User: A leucine on one of the target's helices has several antibody side chains gathered around it. The target is a heavy metal-binding domain-containing protein from Carnobacteriaceae, possibly just one domain of it.

Target sequence: MMLLTTTEHVVGYTIQKYCDVVFGEMMGFVEGLVDVAMDETELSDIREAAYLEMCMKASDLDANGIIGIRVHYQLLACGKVFVSCCGTAVKIEKA

Starting antibody Fv: VH: EVQLQQSGAELVKPGASVKLSCKASGYTFDWYMMHWVKQRPGRGLEWIGRISPMFGRTKYNLKFKSKATLTVDKPSSTAYMQLSSLTSEDSAVYYCARSPPGYRYIPPYWGQGTTLTVSS VL: QAVVTQESALTTSPGETVTLTCRSSTGADNSGYYFNWVQEKPRHLFTGLIGGKSSRFPGVPARFSGSLIGNKAALTITGAQTEDEAIYFCALIRRFTIVFGGGTKLTVL

How does the antibody meet that leucine and its surroundings?

Advisor: The structures here, and every verdict on whether binding rises, falls or holds, come from computation rather than measurement. H: and L: mark the antibody's heavy and light chains, numbered sequentially along each; unprefixed residues are the target's.

The leucine is L52, touched by H:M54, H:F55 and H:P101. Nearby, H:W31 covers M2, C55, M56 and S59. Toward the helix's acidic end, H:R50, H:R57 and H:K59 form salt bridges with D45, and H:R57 also pairs with E48. This design is the first reference, and any candidate that beats the reference replaces it.

User: What happens with H:F55R and H:R57H, both in CDR-H2?

Advisor: Predicted binding is reduced. In the reference, H:F55 lies against E48, Y51 and L52, while H:R57 adds a hydrogen bond to the T41 backbone to its salt bridges. The candidate cannot be placed reliably, so its contacts are unknown. Losing an aromatic ring and swapping arginine for a shorter, mostly neutral histidine could each contribute.

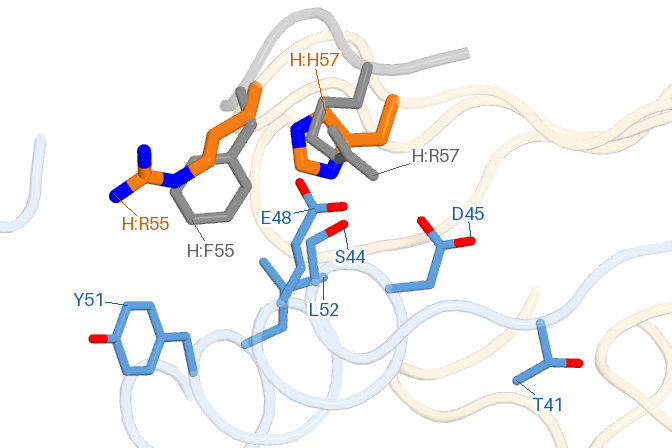
H:F55R and H:R57H near T41, D45, E48, Y51 and L52, with old side chains gray, new ones orange and target residues blue. Only one of the repeated predictions is pictured each time, with dashes for its possible hydrogen bonds; only those that persist from model to model count as bonds in the text.

User: And H:M54Q with L:S31E?

Advisor: The modelled interaction gets stronger, and this becomes the reference. In CDR-L1, serine only grazes F29 and K80; glutamate rests against both and forms a salt bridge with K80. H:Q54 keeps methionine's contact with L52 but gives up L4, and H:M33 now reaches L52. The new charge pair is a plausible cause, though neither mutation is tested alone.

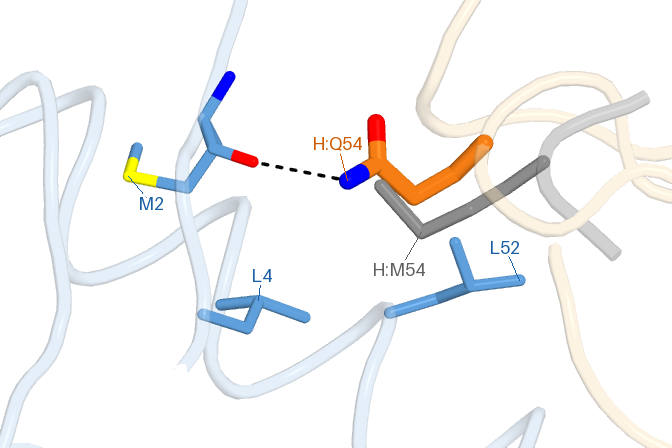
H:M54Q beside M2, L4 and L52.

User: How about L:G32S and L:R95K?

Advisor: Predicted affinity is about the same, so the reference stays. L:S32 makes fuller contact with F29 than glycine does. In CDR-L3, L:K95 keeps arginine's salt bridge to E31 and adds contact with M38, but touches E42 without pairing with it. Gains and losses may cancel.

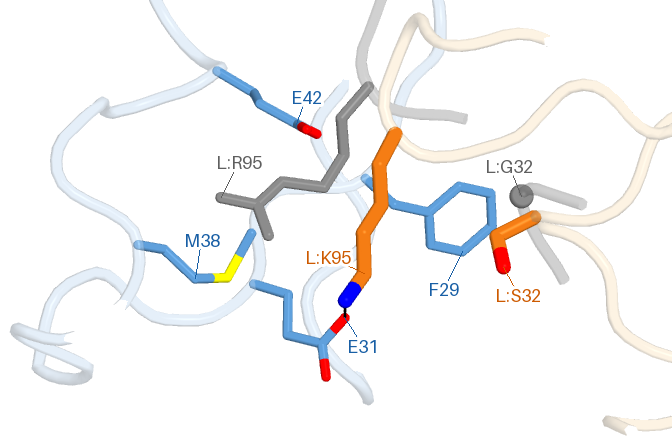
L:R95K and L:G32S with F29, E31, M38 and E42.

User: What does H:W31F do in CDR-H1?

Advisor: Predicted binding is improved, and the mutation carries forward. Phenylalanine touches M2, C55, M56 and S59, just as tryptophan does, so the contacts alone do not explain the gain. Perhaps the smaller ring fits this sulfur-rich, largely nonpolar patch more comfortably.

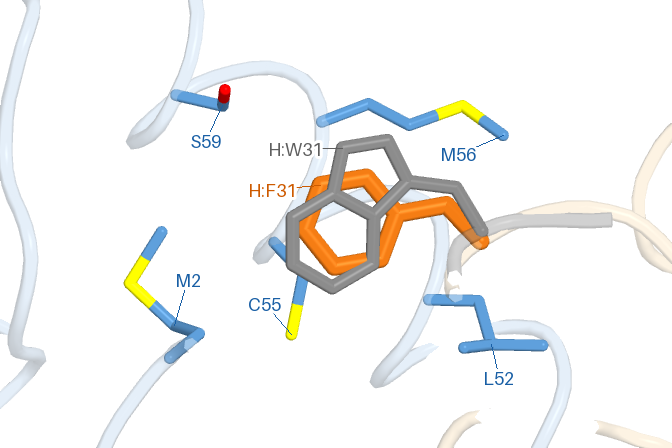
H:W31F among M2, L52, C55, M56 and S59.

User: What about H:R57G with L:F96Y?

Advisor: This candidate is less likely to bind, by the model, and is set aside. In the current reference, H:R57 lies along S44 and pairs with E48, which glycine hardly reaches. E48 also loses its salt bridge to H:R50 and its hydrogen bond to H:S52. L:Y96 retains phenylalanine's contacts with D45 and I46, adding E42 and a hydrogen bond to the F29 backbone. The losses around E48 probably outweigh those additions.

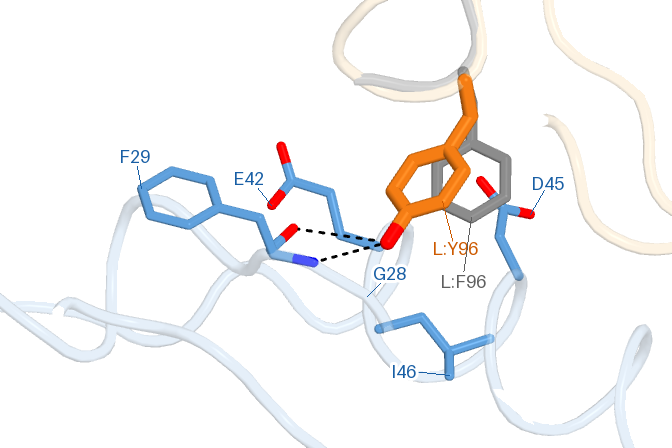
L:F96Y with G28, F29, E42, D45 and I46.

User: Suppose the mutations are H:R50Y and H:R57Y.

Advisor: Predicted affinity is far lower. H:R50's salt bridges to D45 and E48 and H:R57's to E48 all need a positive charge, which tyrosine lacks. That suggests an explanation, but the model finds no trustworthy arrangement in which to check it.

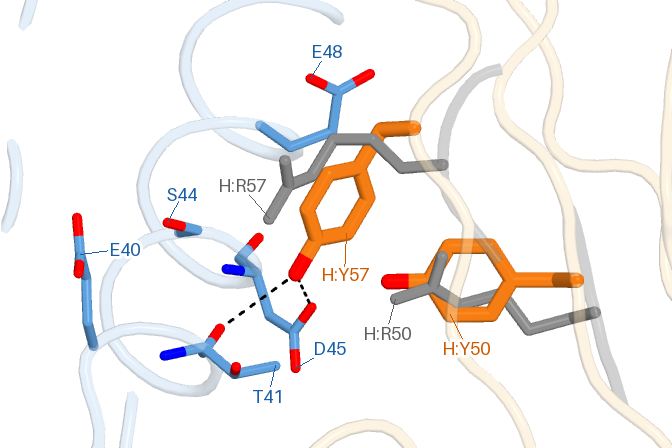
H:R57Y and H:R50Y near E40, T41, S44, D45 and E48.

User: How do H:S52L and H:G102H fare?

Advisor: The modelled interaction gets much weaker. Leucine touches E48 and L52 but cannot supply serine's hydrogen bond to E48. In CDR-H3, histidine rests on M26, where glycine only skims M26 and A49. Meanwhile, H:Q54 loses L52, H:F55 loses E48 and H:P101 loses A49. Added bulk at either position may displace these neighbours.

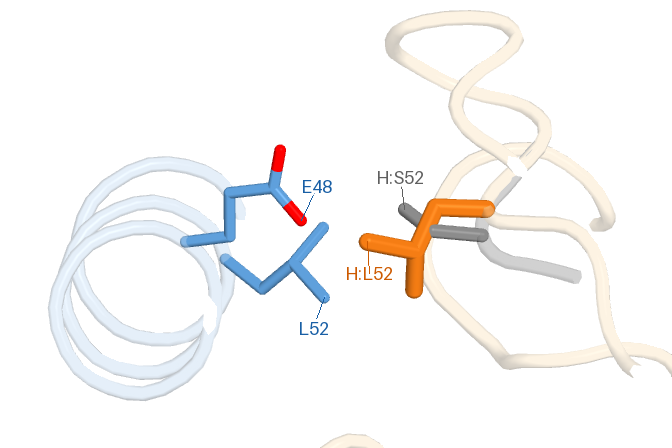
H:S52L beside E48 and L52.

User: And H:F31I together with H:R57N?

Advisor: Predicted binding is sharply reduced. Isoleucine keeps C55 and M56 but misses the ring's contacts with M2 and S59. Asparagine offers E48 a hydrogen bond in place of a salt bridge. H:R50 also stops pairing with E48, and H:P101 and H:Y103 lose A49 and G28, respectively. This candidate cannot show which mutation costs more.

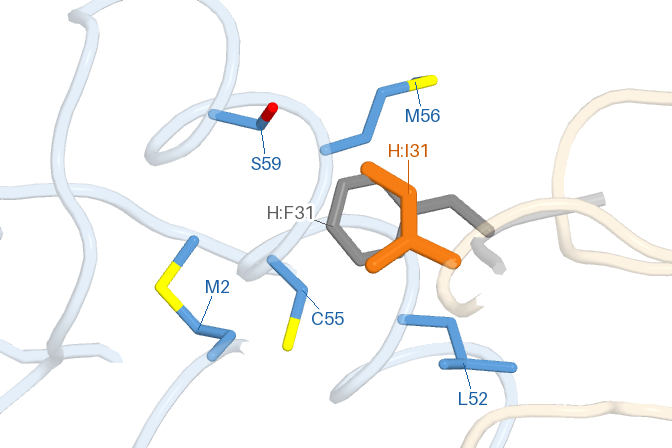
H:F31I with M2, L52, C55, M56 and S59.

User: What comes of H:M33Y and H:S52T?

Advisor: Predicted affinity is much higher, making this the new reference. Tyrosine takes over methionine's contact with L52. Threonine keeps serine's hydrogen bond to E48 and, with its extra methyl group, also nestles against E48 and L52. H:R57 regains its hydrogen bond to the T41 backbone, and both it and H:K59 settle against D45, although H:Y103 loses M26. Together the mutations seem to seat the heavy chain more snugly on the helix.

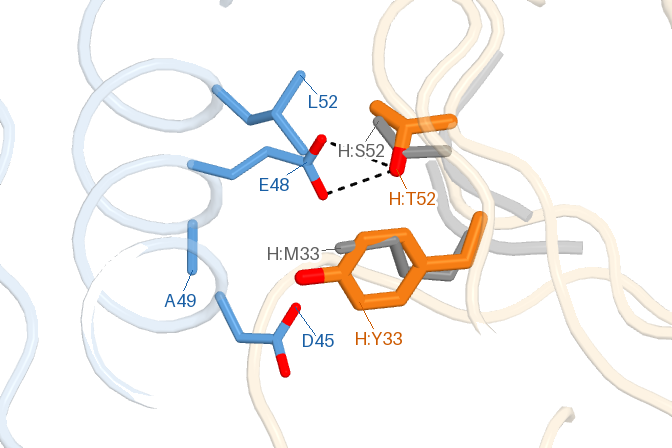
H:S52T and H:M33Y with D45, E48, A49 and L52.

User: What about L:I98Q in CDR-L3?

Advisor: Predicted binding is essentially unchanged, and the reference stands. Neither side chain has a lasting contact with the target. H:R57's hydrogen bond to T41 disappears, apparently at little cost.

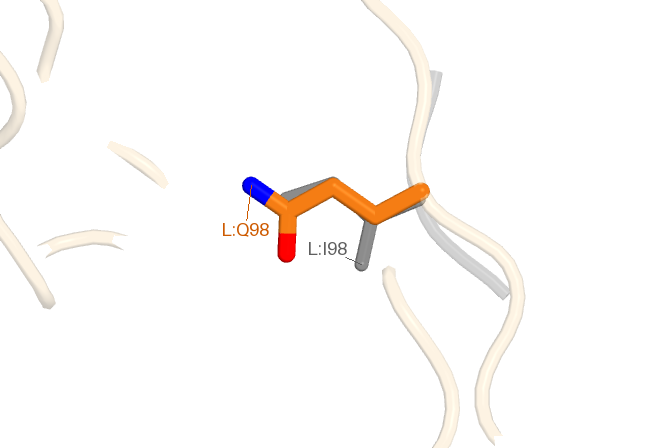
L:I98Q, with no target residue close enough to draw.

User: And H:Y33A?

Advisor: The modelled interaction gets weaker. Alanine no longer reaches L52, H:T52 loses its hydrogen bond to E48, and H:R57 and H:K59 fit less closely against D45. New contacts do not compensate: H:Y103 touches L52, and H:D30 and H:R104 hydrogen-bond to the backbones of M1 and M27. This single mutation suggests that tyrosine both covers L52 and supports its neighbours.

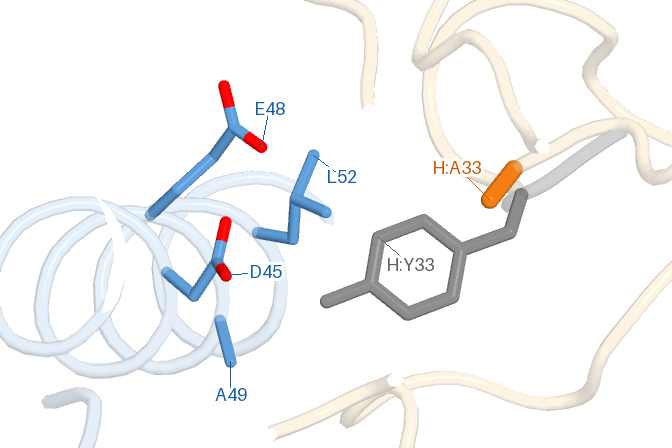
H:Y33A near D45, E48, A49 and L52.

User: How does H:P100T with L:R94K compare?

Advisor: It is about as likely to bind as the reference, by the model, and is not kept. Neither proline nor threonine at H:100 engages the target consistently. Lysine drops L:R94's salt bridge to E31, L:R95 loses its bridge to D39, and H:R57 loosens from T41 and D45. The contacts do not explain why these losses are tolerated.

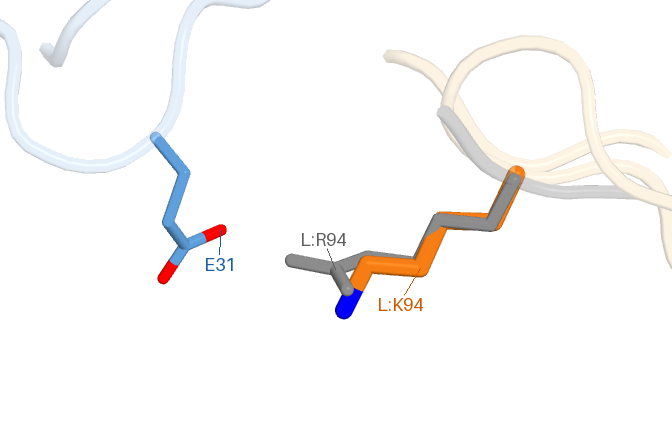
L:R94K beside E31.

User: What does L:I93V change?

Advisor: Predicted affinity holds roughly level, so the reference remains. Neither isoleucine nor valine stays in touch with the target from this CDR-L3 position, which probably makes one carbon fewer unimportant.

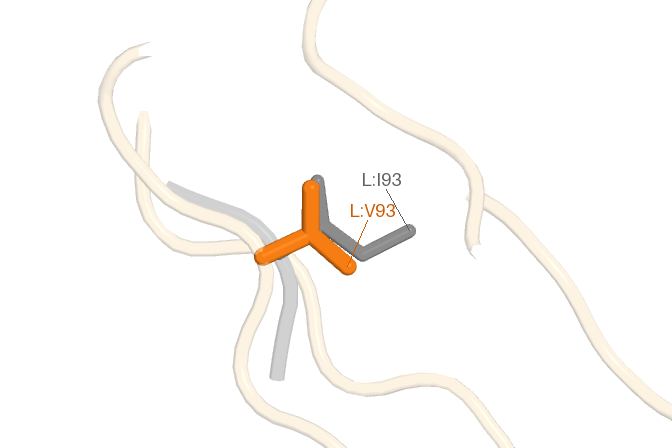
L:I93V, with no target residue near enough to show.

User: And H:R104I in CDR-H3?

Advisor: The modelled interaction is about as strong as before, and isoleucine is not adopted. Neither residue holds a contact with the target, so this arginine's charge seems dispensable. H:P101 loses A49 and H:Y103 loses its hydrogen bond to the M27 backbone, without evident penalty.

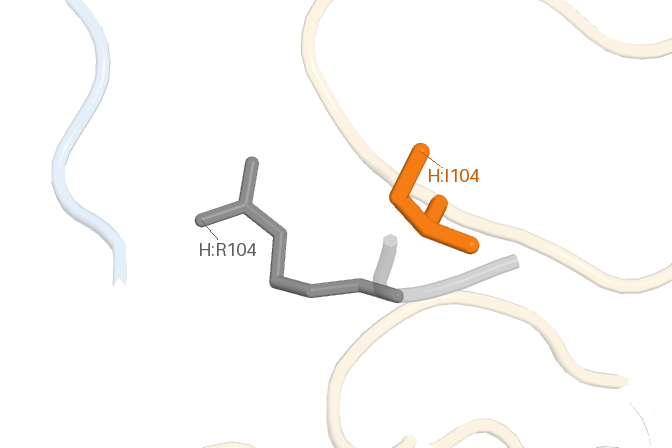
H:R104I, with no target residue within drawing range.

User: What happens with H:F31I by itself?

Advisor: Predicted affinity is much lower. Isoleucine again reaches C55 and M56 but not M2 or S59. H:Q54 loses L52, H:P101 loses A49 and H:Y103 loses G28, despite a new hydrogen bond from H:T28 to S59. Being hydrophobic is evidently not enough here; a flat ring probably spans the patch better than a branched chain.

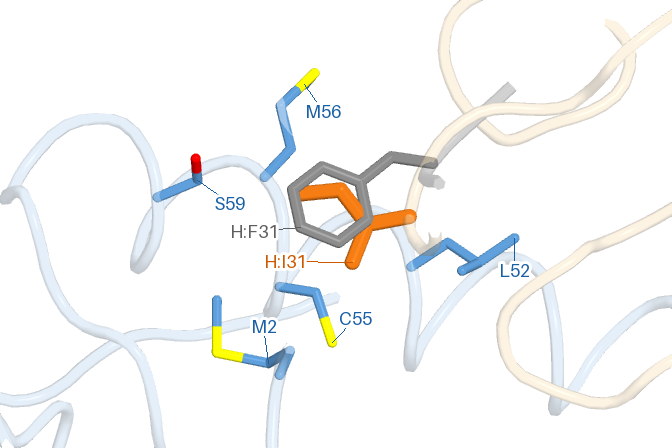
H:F31I against M2, L52, C55, M56 and S59.

User: What about H:Y33F with L:F96M?

Advisor: Predicted binding is reduced. H:F33 still touches L52, and L:M96 still touches D45 and I46. Elsewhere, H:R57 loses its hydrogen bond to T41, H:K59 eases away from D45 and L:R95 stops pairing with D39. Similar losses are tolerated in other candidates, so the cause is unclear; tyrosine's hydroxyl, the light-chain ring or both may matter.

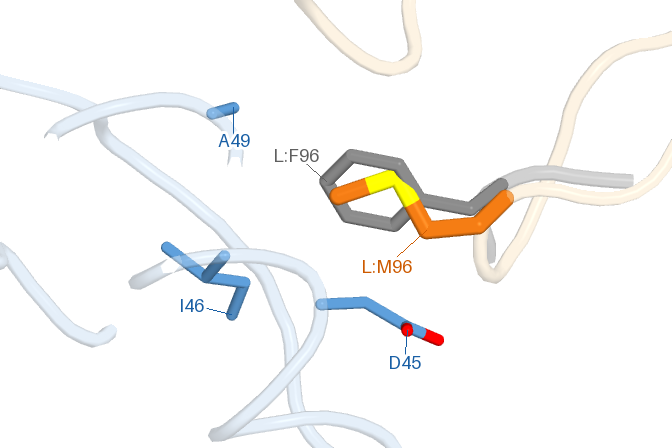
L:F96M with D45, I46 and A49.

User: Which design comes out best overall?

Advisor: The one carrying H:W31F, H:M33Y, H:S52T, H:M54Q and L:S31E. Its predicted binding is greatly improved over the start, and its interface is modelled with confidence.

Final sequences: VH: EVQLQQSGAELVKPGASVKLSCKASGYTFDFYYMHWVKQRPGRGLEWIGRITPQFGRTKYNLKFKSKATLTVDKPSSTAYMQLSSLTSEDSAVYYCARSPPGYRYIPPYWGQGTTLTVSS VL: QAVVTQESALTTSPGETVTLTCRSSTGADNEGYYFNWVQEKPRHLFTGLIGGKSSRFPGVPARFSGSLIGNKAALTITGAQTEDEAIYFCALIRRFTIVFGGGTKLTVL

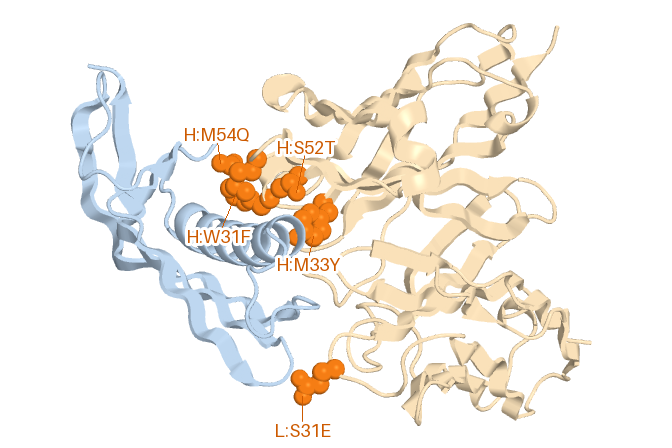
The whole final complex, with the target pale blue, the binder pale orange and side chains that differ from the start as orange spheres.

User: So what does this target want from a binder?

Advisor: The predictions favor rings over the helix's nonpolar surface and positive charges at its acidic end. At H:31, phenylalanine suits M2, C55, M56 and S59 better than tryptophan or isoleucine does. L52 is best served by tyrosine at H:33, alongside H:Q54, H:F55 and H:P101, with a small hydroxyl-bearing threonine at H:52 that also hydrogen-bonds to E48.

H:R50, H:R57 and H:K59 answer the charges of D45 and E48. Every candidate replacing H:R57 has lower predicted affinity, though each carries a second mutation. On the light chain, the favored design pairs L:E31 with K80, sets L:R95 among E31, D39 and E42, and lays L:F96 against D45 and I46.

The predictions argue against isoleucine at H:31, alanine at H:33, removing the CDR-H2 arginines, and adding bulk at H:52 and H:102 together. The mutations tried at L:93, L:98, H:100 and H:104, which make no lasting target contact, offer no predicted gain.